Reading a sliding clamp surface through a nanobody's substitutions

The most distinctive residue of this site is an aspartate in a loop. It is negatively charged, yet it sits beside a patch of greasy side chains, so a binder here has to satisfy a charge and cover an oily surface at once. The target is the DNA polymerase III beta subunit from Gorganvirus, a sliding clamp that holds the polymerase on DNA. Everything below, structures and outcomes alike, was computed as predicted interface quality, and nothing was tested at the bench.

Target sequence: MIKIDADILKAAMLYKSKKDIRYYFEGLYIDHDTIVATNDHICFKAPIESDEQRIIKFQGKLPTSFKECVITGDIAEFTDDNLNVVVKLGVETIDARYPNYNRLYHDDIGEVSEIGFRGDYLQILGKTAKLLDDRQRCKFTFKNAIDGVKIKIGVAEIILMPVRL

Starting binder, a nanobody: EVQLQASGGGFVQPGGSLRLSCAASGAPLADYTQGWFRQAPGKEREFVSAIEGGEGDNHYYADSVKGRFTISRDNSKNTVYLQMNSLRAEDTATYYCAWSFFFGLSEDGRYWGQGTQVTVSS

Predicted complex (target, then binder):
């Protein structure tokens, strides 16, 4: 059984690939108590209630309003504030090995005078902040101008690859 | 800083084999994804193969080289290899090794080495 807060799930969905030759990036990775999503340029992770390990893909569009997603086997149930199921979706498991995303999350800190980002990824961070932080804060920790930048937003931790200037 | 040197290129007949090496200094292999690109004269640089750093051994190959090329690494020598078998004329190119922070080898965040020439001639 996997239980995912609505705001965490909505945020994670922003980070997966929409269409990718590496089809596992189109899914969400459930890694025990952590949900992960990436498109090979930006990576999201956040805590969830789960002891499962699988890559999932929803068969259909998520509802626009719900409080929790509960996955049992191949069925996702989306509930409201009263624990009523408002939508059910099928869940596909992608049979693939997900990349070692833990390697991206470093504690290194360095001085950076200039750094470039794609603006569309900064927009994703803003959307995440609206979902996960009451003051919409993003905390950046820089290593250098080339390797991934660590961003904390509420309970979520993101790694963003800068662009070369 | 990270410095990469590709070597092992040369002249070979169709059907032959070569092994390319990419020696690195400045950072351990485990912190990065490594791989190979190639560029024929007058063409864009194209992806050949990659191997993820750290734990896990995910390997990736372009469709044109699957079954013929094998990527590997030796962390103790900080070196990545590309074993190229059943070489064809269309494999003729300058081969470049690259390192990237994320899983693939996007141009953003890459470290590039000098290329090594592979020529497959009938």

That aspartate is D40 of the target. Around it lie the target's F25, I42, L104, I159 and M161, with the positive residues R97, R103 and R164 further along the site. Binder residues are numbered sequentially along the chain, not by an antibody scheme. In the starting design, CDR3 of the binder supplied three phenylalanines in a row, F101, F102 and F103, while Y32 in CDR1 met the target's D147. Each variant below was built on the incumbent, the best design so far.

The first variant carried one substitution in CDR3, F101->S. It was predicted to diminish binding, so the starting design remained the incumbent. F101 had packed on the target's L104, D147 and G148, and its backbone had hydrogen-bonded to R103. The model gave no reliable placement for the serine. A likely reason is that serine is too small and polar to replace an aromatic ring.

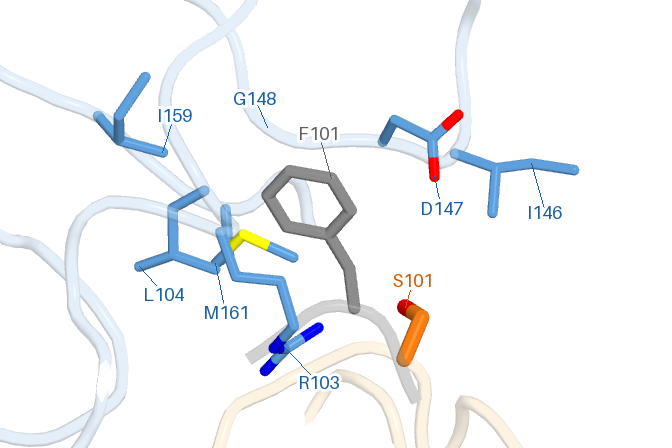
F101->S on the binder, with the target's R103, L104, D147 and M161 among the residues in blue, the old side chain in gray and the new one in orange. These views use one predicted model apiece and draw its polar contacts as dashes; the text goes by what most predictions agree on, which may be fewer bonds.

The next variant changed a glycine near the end of CDR3, G109->Y. This was predicted to boost binding, and the variant became the incumbent. The glycine had made only marginal contact with the target's I146 and M161; at Y109 the backbone hydrogen-bonded to R164. Elsewhere, the binder's D57 gained a salt bridge with R97, F101 reached M161 and L105 packed on R22, while F103 lost N100 and D108 lost V163. No contact was listed for the tyrosine ring itself, so the benefit may come from how the loop settled.

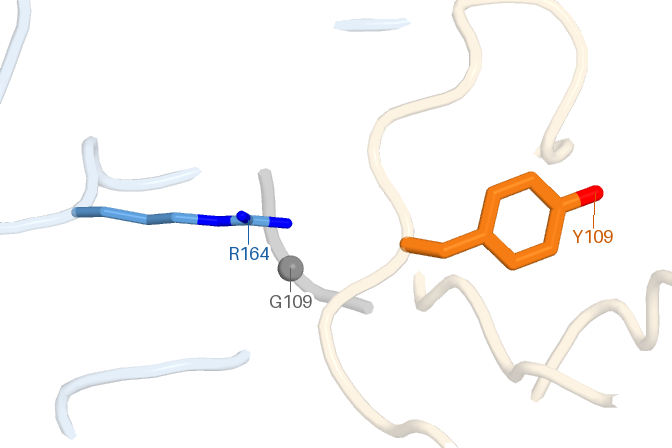
G109->Y on the binder, beside the target's R164.

Three neighbors in CDR3 were then changed together: G104->Q, L105->E and S106->W. Binding was predicted to diminish greatly, and the incumbent stayed. G104 had lain lightly against the target's D40, L105 had packed on R22, and S106 had hydrogen-bonded to D40. None of the new side chains was placed with confidence. Bulk added close to D40 is a plausible cause, but the three effects cannot be separated.

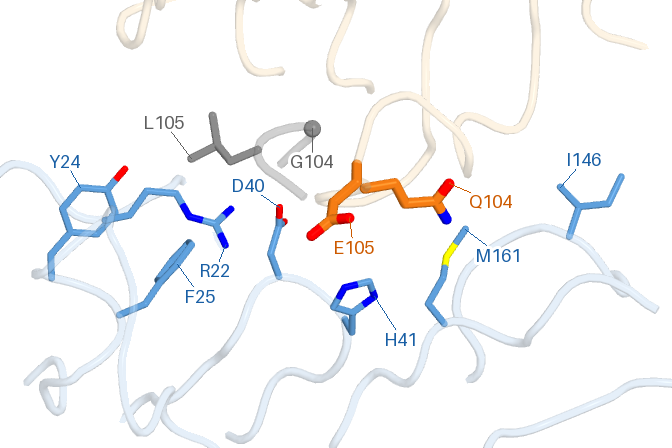
L105->E and G104->Q on the binder, near the target's R22, F25 and D40.

A variant spread over all three loops combined Y32->N, N58->T and R110->L. It was predicted to diminish binding by a large margin and was set aside. Y32 had packed on and hydrogen-bonded to the target's D147, N58 had done the same with R97, and the side chain of R110 had hydrogen-bonded to the backbone of I146 and P162. Leucine cannot form such hydrogen bonds, which may have contributed, though the blame is shared among three changes.

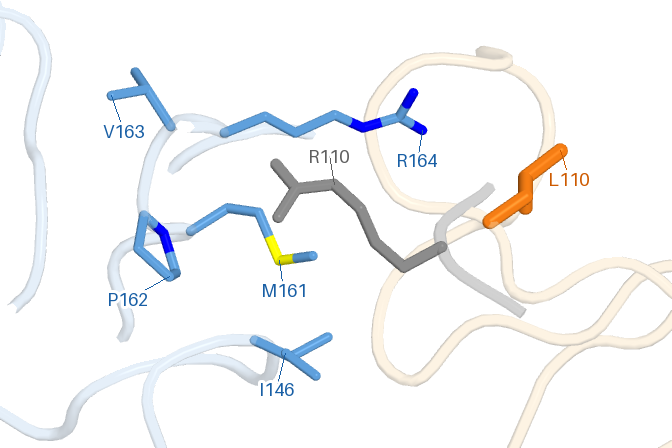
R110->L on the binder, near the target's I146, M161, P162 and R164.

Next came G53->W in CDR2 with F103->Q and Y109->W in CDR3. The prediction was again a large drop in binding, and the incumbent held. F103 had packed on the target's F25, T38, D40, P99, Y101 and L104. Glutamine is polar and has no ring to cover that surface, a reasonable partial explanation. G53 had only grazed N100 and R103, and whether tryptophan could serve at 109 was left unresolved.

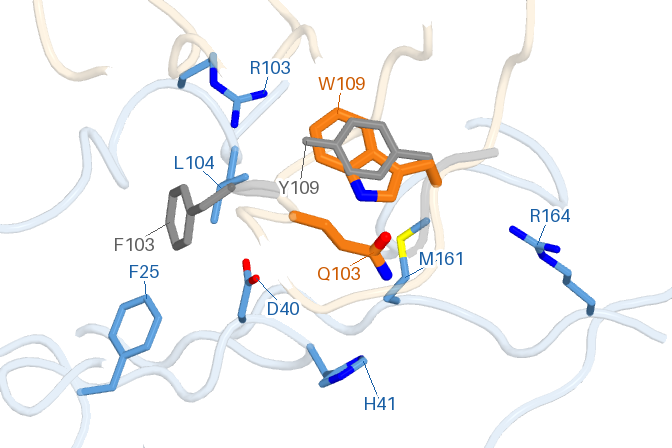
F103->Q and Y109->W on the binder, near the target's F25, D40, L104 and R164.

G104->T was then tried alone. It was predicted to diminish binding greatly, leaving the incumbent in place. The glycine had made only slight contact with the target's D40, so lost contacts do not account for the fall. The inference is that there is little room for a side chain here.

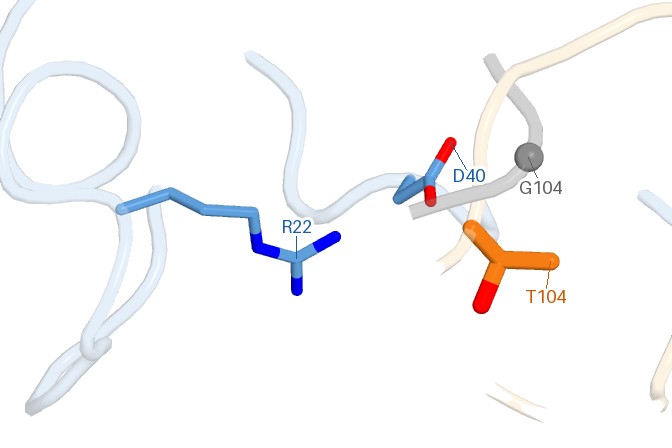
G104->T on the binder, near the target's R22 and D40.

Another single substitution was F103->Y, which keeps the ring and adds a hydroxyl. Even so, binding was predicted to diminish greatly, and the incumbent was kept. The phenylalanine's packing on F25, L104 and their neighbors was no longer modeled with confidence. Since the hydroxyl is the only difference, it was presumably unwelcome, but the contacts do not show whether size or polarity was at fault.

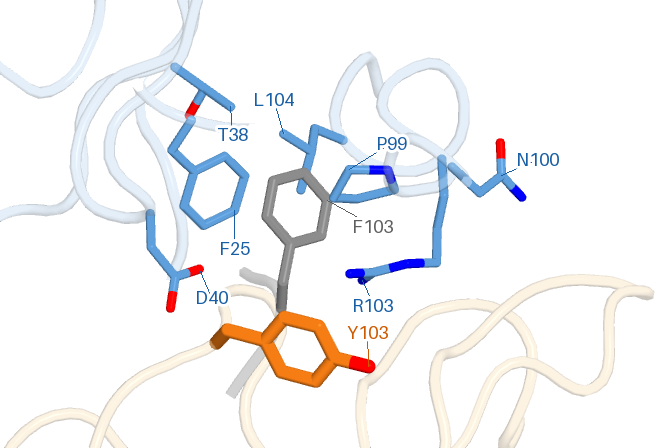
F103->Y on the binder, near the target's F25, T38, D40, P99 and L104.

In CDR1, Y32->P stood alone. The model predicted that it would strongly diminish binding, so nothing was carried forward. Y32 had both packed on and hydrogen-bonded to the target's D147. Proline has neither the ring nor the hydroxyl, which probably explains the loss.

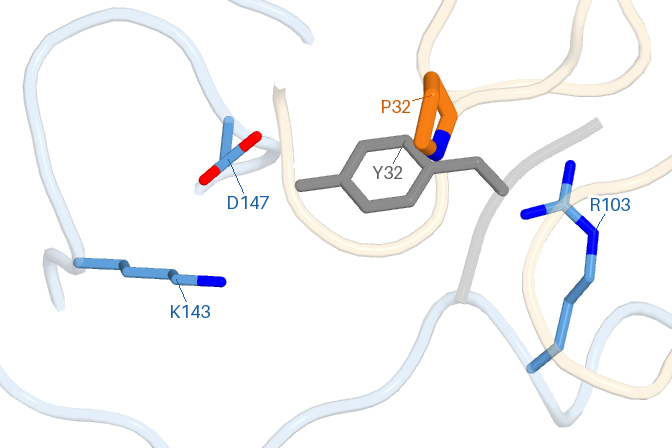
Y32->P on the binder, near the target's R103, K143 and D147.

F102->G, in the middle of the phenylalanine run, followed. Binding was predicted to diminish by a wide margin, and the incumbent stood. F102 had packed on the target's D40, H41, I42, C43, L104, I159 and M161, and its backbone had hydrogen-bonded to R103. Glycine has no side chain to cover that greasy patch, the likeliest reason for the fall.

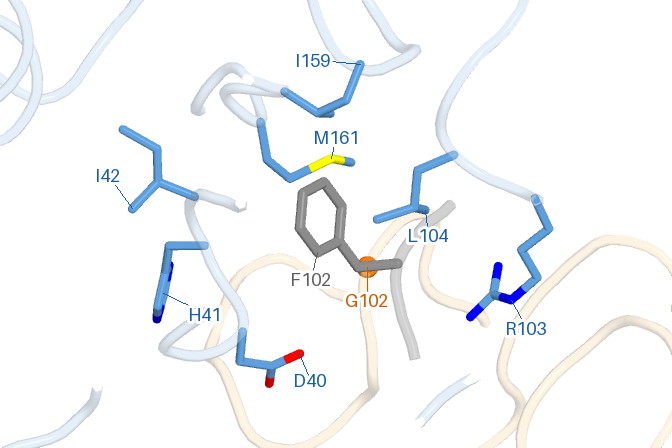
F102->G on the binder, near the target's I42, L104, I159 and M161.

The next variant joined D57->G in CDR2 to F101->R and R110->V in CDR3. It was predicted to diminish binding greatly and was not kept. Here the new contacts could be read. R101 hydrogen-bonded to the backbone of I146 and P162, as R110 had done, but F101's packing on L104, D147 and G148 was gone. G57 lost the salt bridge with R97, and V110 hardly met I146. The new arginine apparently did not make up for the combined losses, and no single substitution can be blamed.

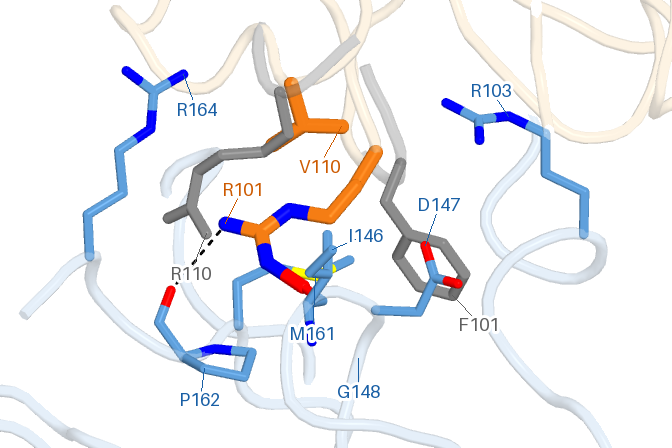
F101->R and R110->V on the binder, near the target's R103, I146, D147, M161 and P162.

F101->E was tested by itself. It was predicted to diminish binding greatly, so the incumbent was unchanged. The phenylalanine had packed on L104, D147, G148 and M161, and the glutamate found no dependable position. A negative charge near the target's D147 is a poor match, which may explain the result.

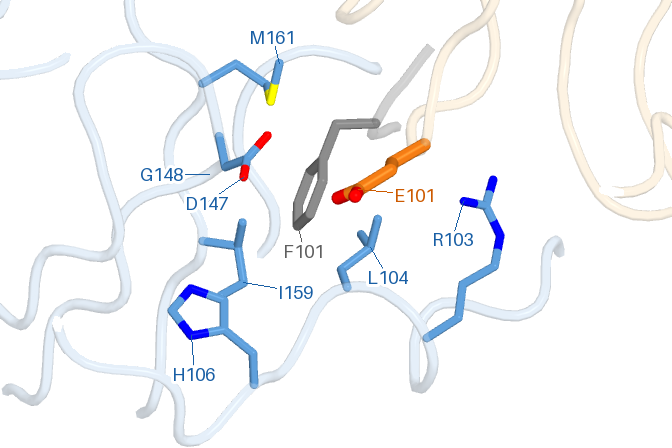
F101->E on the binder, near the target's L104, D147, G148 and M161.

D31->Y, G53->K and F101->M were then combined. The variant was predicted to diminish binding greatly, and the incumbent remained. The backbone of D31 had hydrogen-bonded to R103, which G53 also approached. Lysine at 53 would bring a positive charge near that arginine, a possible cost. Methionine is greasy like phenylalanine, but this mixture cannot show whether it would serve at 101.

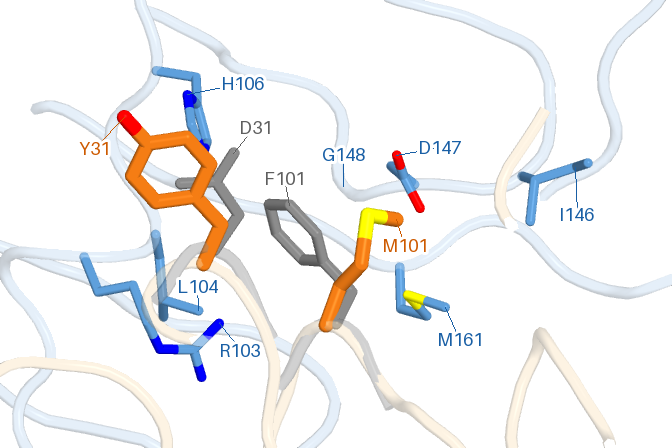
F101->M and D31->Y on the binder, near the target's R103, L104, D147 and M161.

Another triple joined D31->Y to N58->D in CDR2 and L105->I in CDR3. Again a large loss of binding was predicted, and the incumbent was retained. N58 had packed on and hydrogen-bonded to R97; L105 had packed on R22 while its backbone hydrogen-bonded to D40. Isoleucine resembles leucine, and aspartate might have been expected to suit R97, so the contacts do not explain the size of the fall.

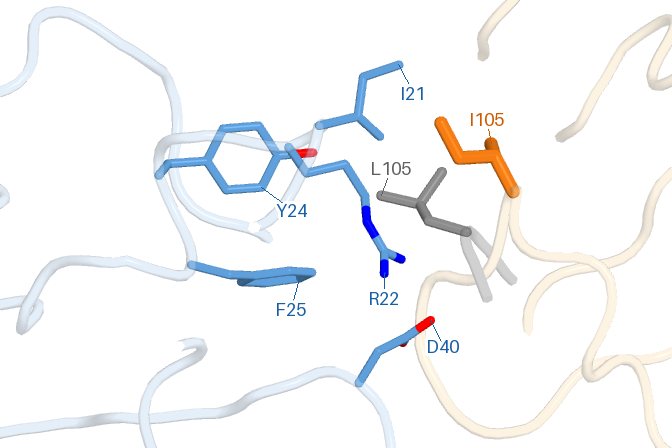
L105->I on the binder, near the target's R22, F25 and D40.

R110->P was made alone. It was predicted to diminish binding greatly, and the incumbent was kept. The arginine's side chain had hydrogen-bonded to the backbone of I146 and P162, despite lying close to the like-charged R164. Proline still packed on M161 but could not replace those hydrogen bonds, the probable reason. S106 also lost its packing on D40.

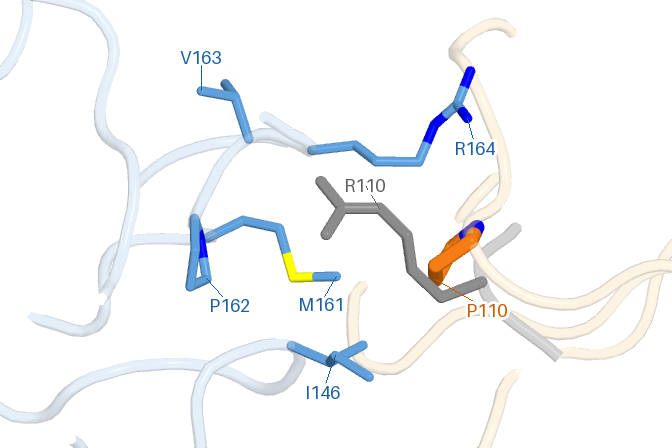
R110->P on the binder, near the target's I146, M161, P162 and R164.

The following variant combined A30->N in CDR1 with E55->D and G56->N in CDR2. It was predicted to boost binding and became the new incumbent. Residues 30 and 55 only grazed the target's R103 and N100, before and after. G56 had no steady contact, whereas N56 packed on R97 and hydrogen-bonded to N100. That polar contact is a plausible source of the gain, but the three were never separated.

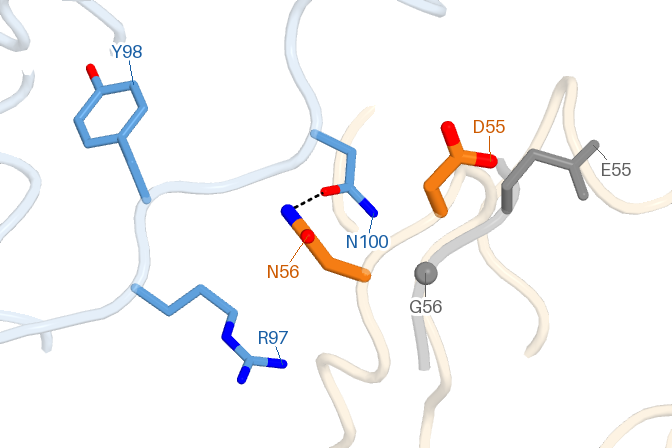
G56->N and E55->D on the binder, near the target's R97, Y98 and N100.

Y32->G, F103->S and G104->D were then tried together on this design. Binding was predicted to diminish greatly, and the incumbent stood. Y32 had by now hydrogen-bonded to K143 as well as D147, and F103 still packed on F25, L104 and their neighbors. Losing two aromatic rings at once is a likely cause, with the aspartate's share unknown.

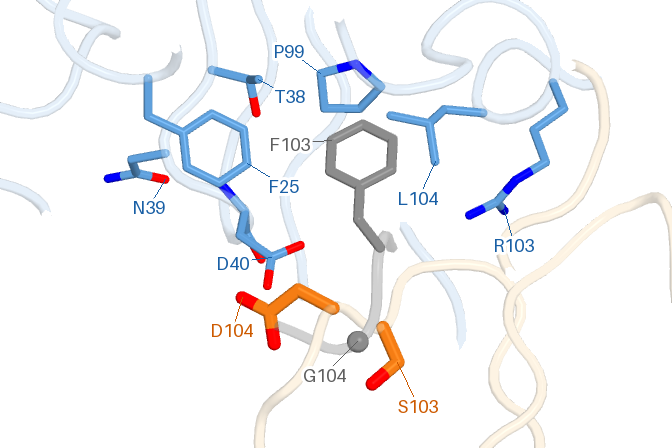
F103->S and G104->D on the binder, near the target's F25, D40, P99 and L104.

The overall best was therefore the variant carrying A30->N, E55->D and G56->N on top of G109->Y. Its binding was predicted to be far stronger than the starting design's, with moderate confidence in the modeled interface.

Final binder: EVQLQASGGGFVQPGGSLRLSCAASGAPLNDYTQGWFRQAPGKEREFVSAIEGGDNDNHYYADSVKGRFTISRDNSKNTVYLQMNSLRAEDTATYYCAWSFFFGLSEDYRYWGQGTQVTVSS

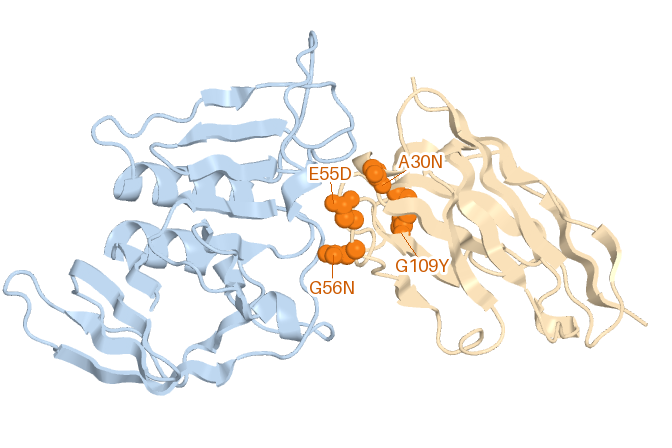
The whole final complex, with the target in pale blue, the binder in pale orange and the side chains that differ from the start as orange spheres.

What does this target want from a binder? The predictions favor an aromatic, greasy core in CDR3. At 101, phenylalanine outperformed serine and glutamate when each was tested alone; arginine and methionine failed only in company. At 102, the side chain should cover I42, L104, I159 and M161, though only glycine was tried as a replacement. At 103, phenylalanine was favored even over tyrosine.

Beside that core, glycine should stay at 104: threonine failed alone, and glutamine and aspartate failed in mixtures. Tyrosine at 32 suits D147, where proline failed alone. At 110, a side chain that can hydrogen-bond to the backbone of I146 and P162 is favored; proline failed alone, and leucine and valine failed in combinations. Tyrosine at 109 helped by itself, while asparagine at 56 is promising near R97 and N100 but unproven alone. The evidence at 31, 53, 57, 58, 105 and 106 comes only from mixtures, so caution there is sensible, but no firm rule follows. Above all, the predictions advise against trimming the aromatic rings or crowding the glycine beside D40.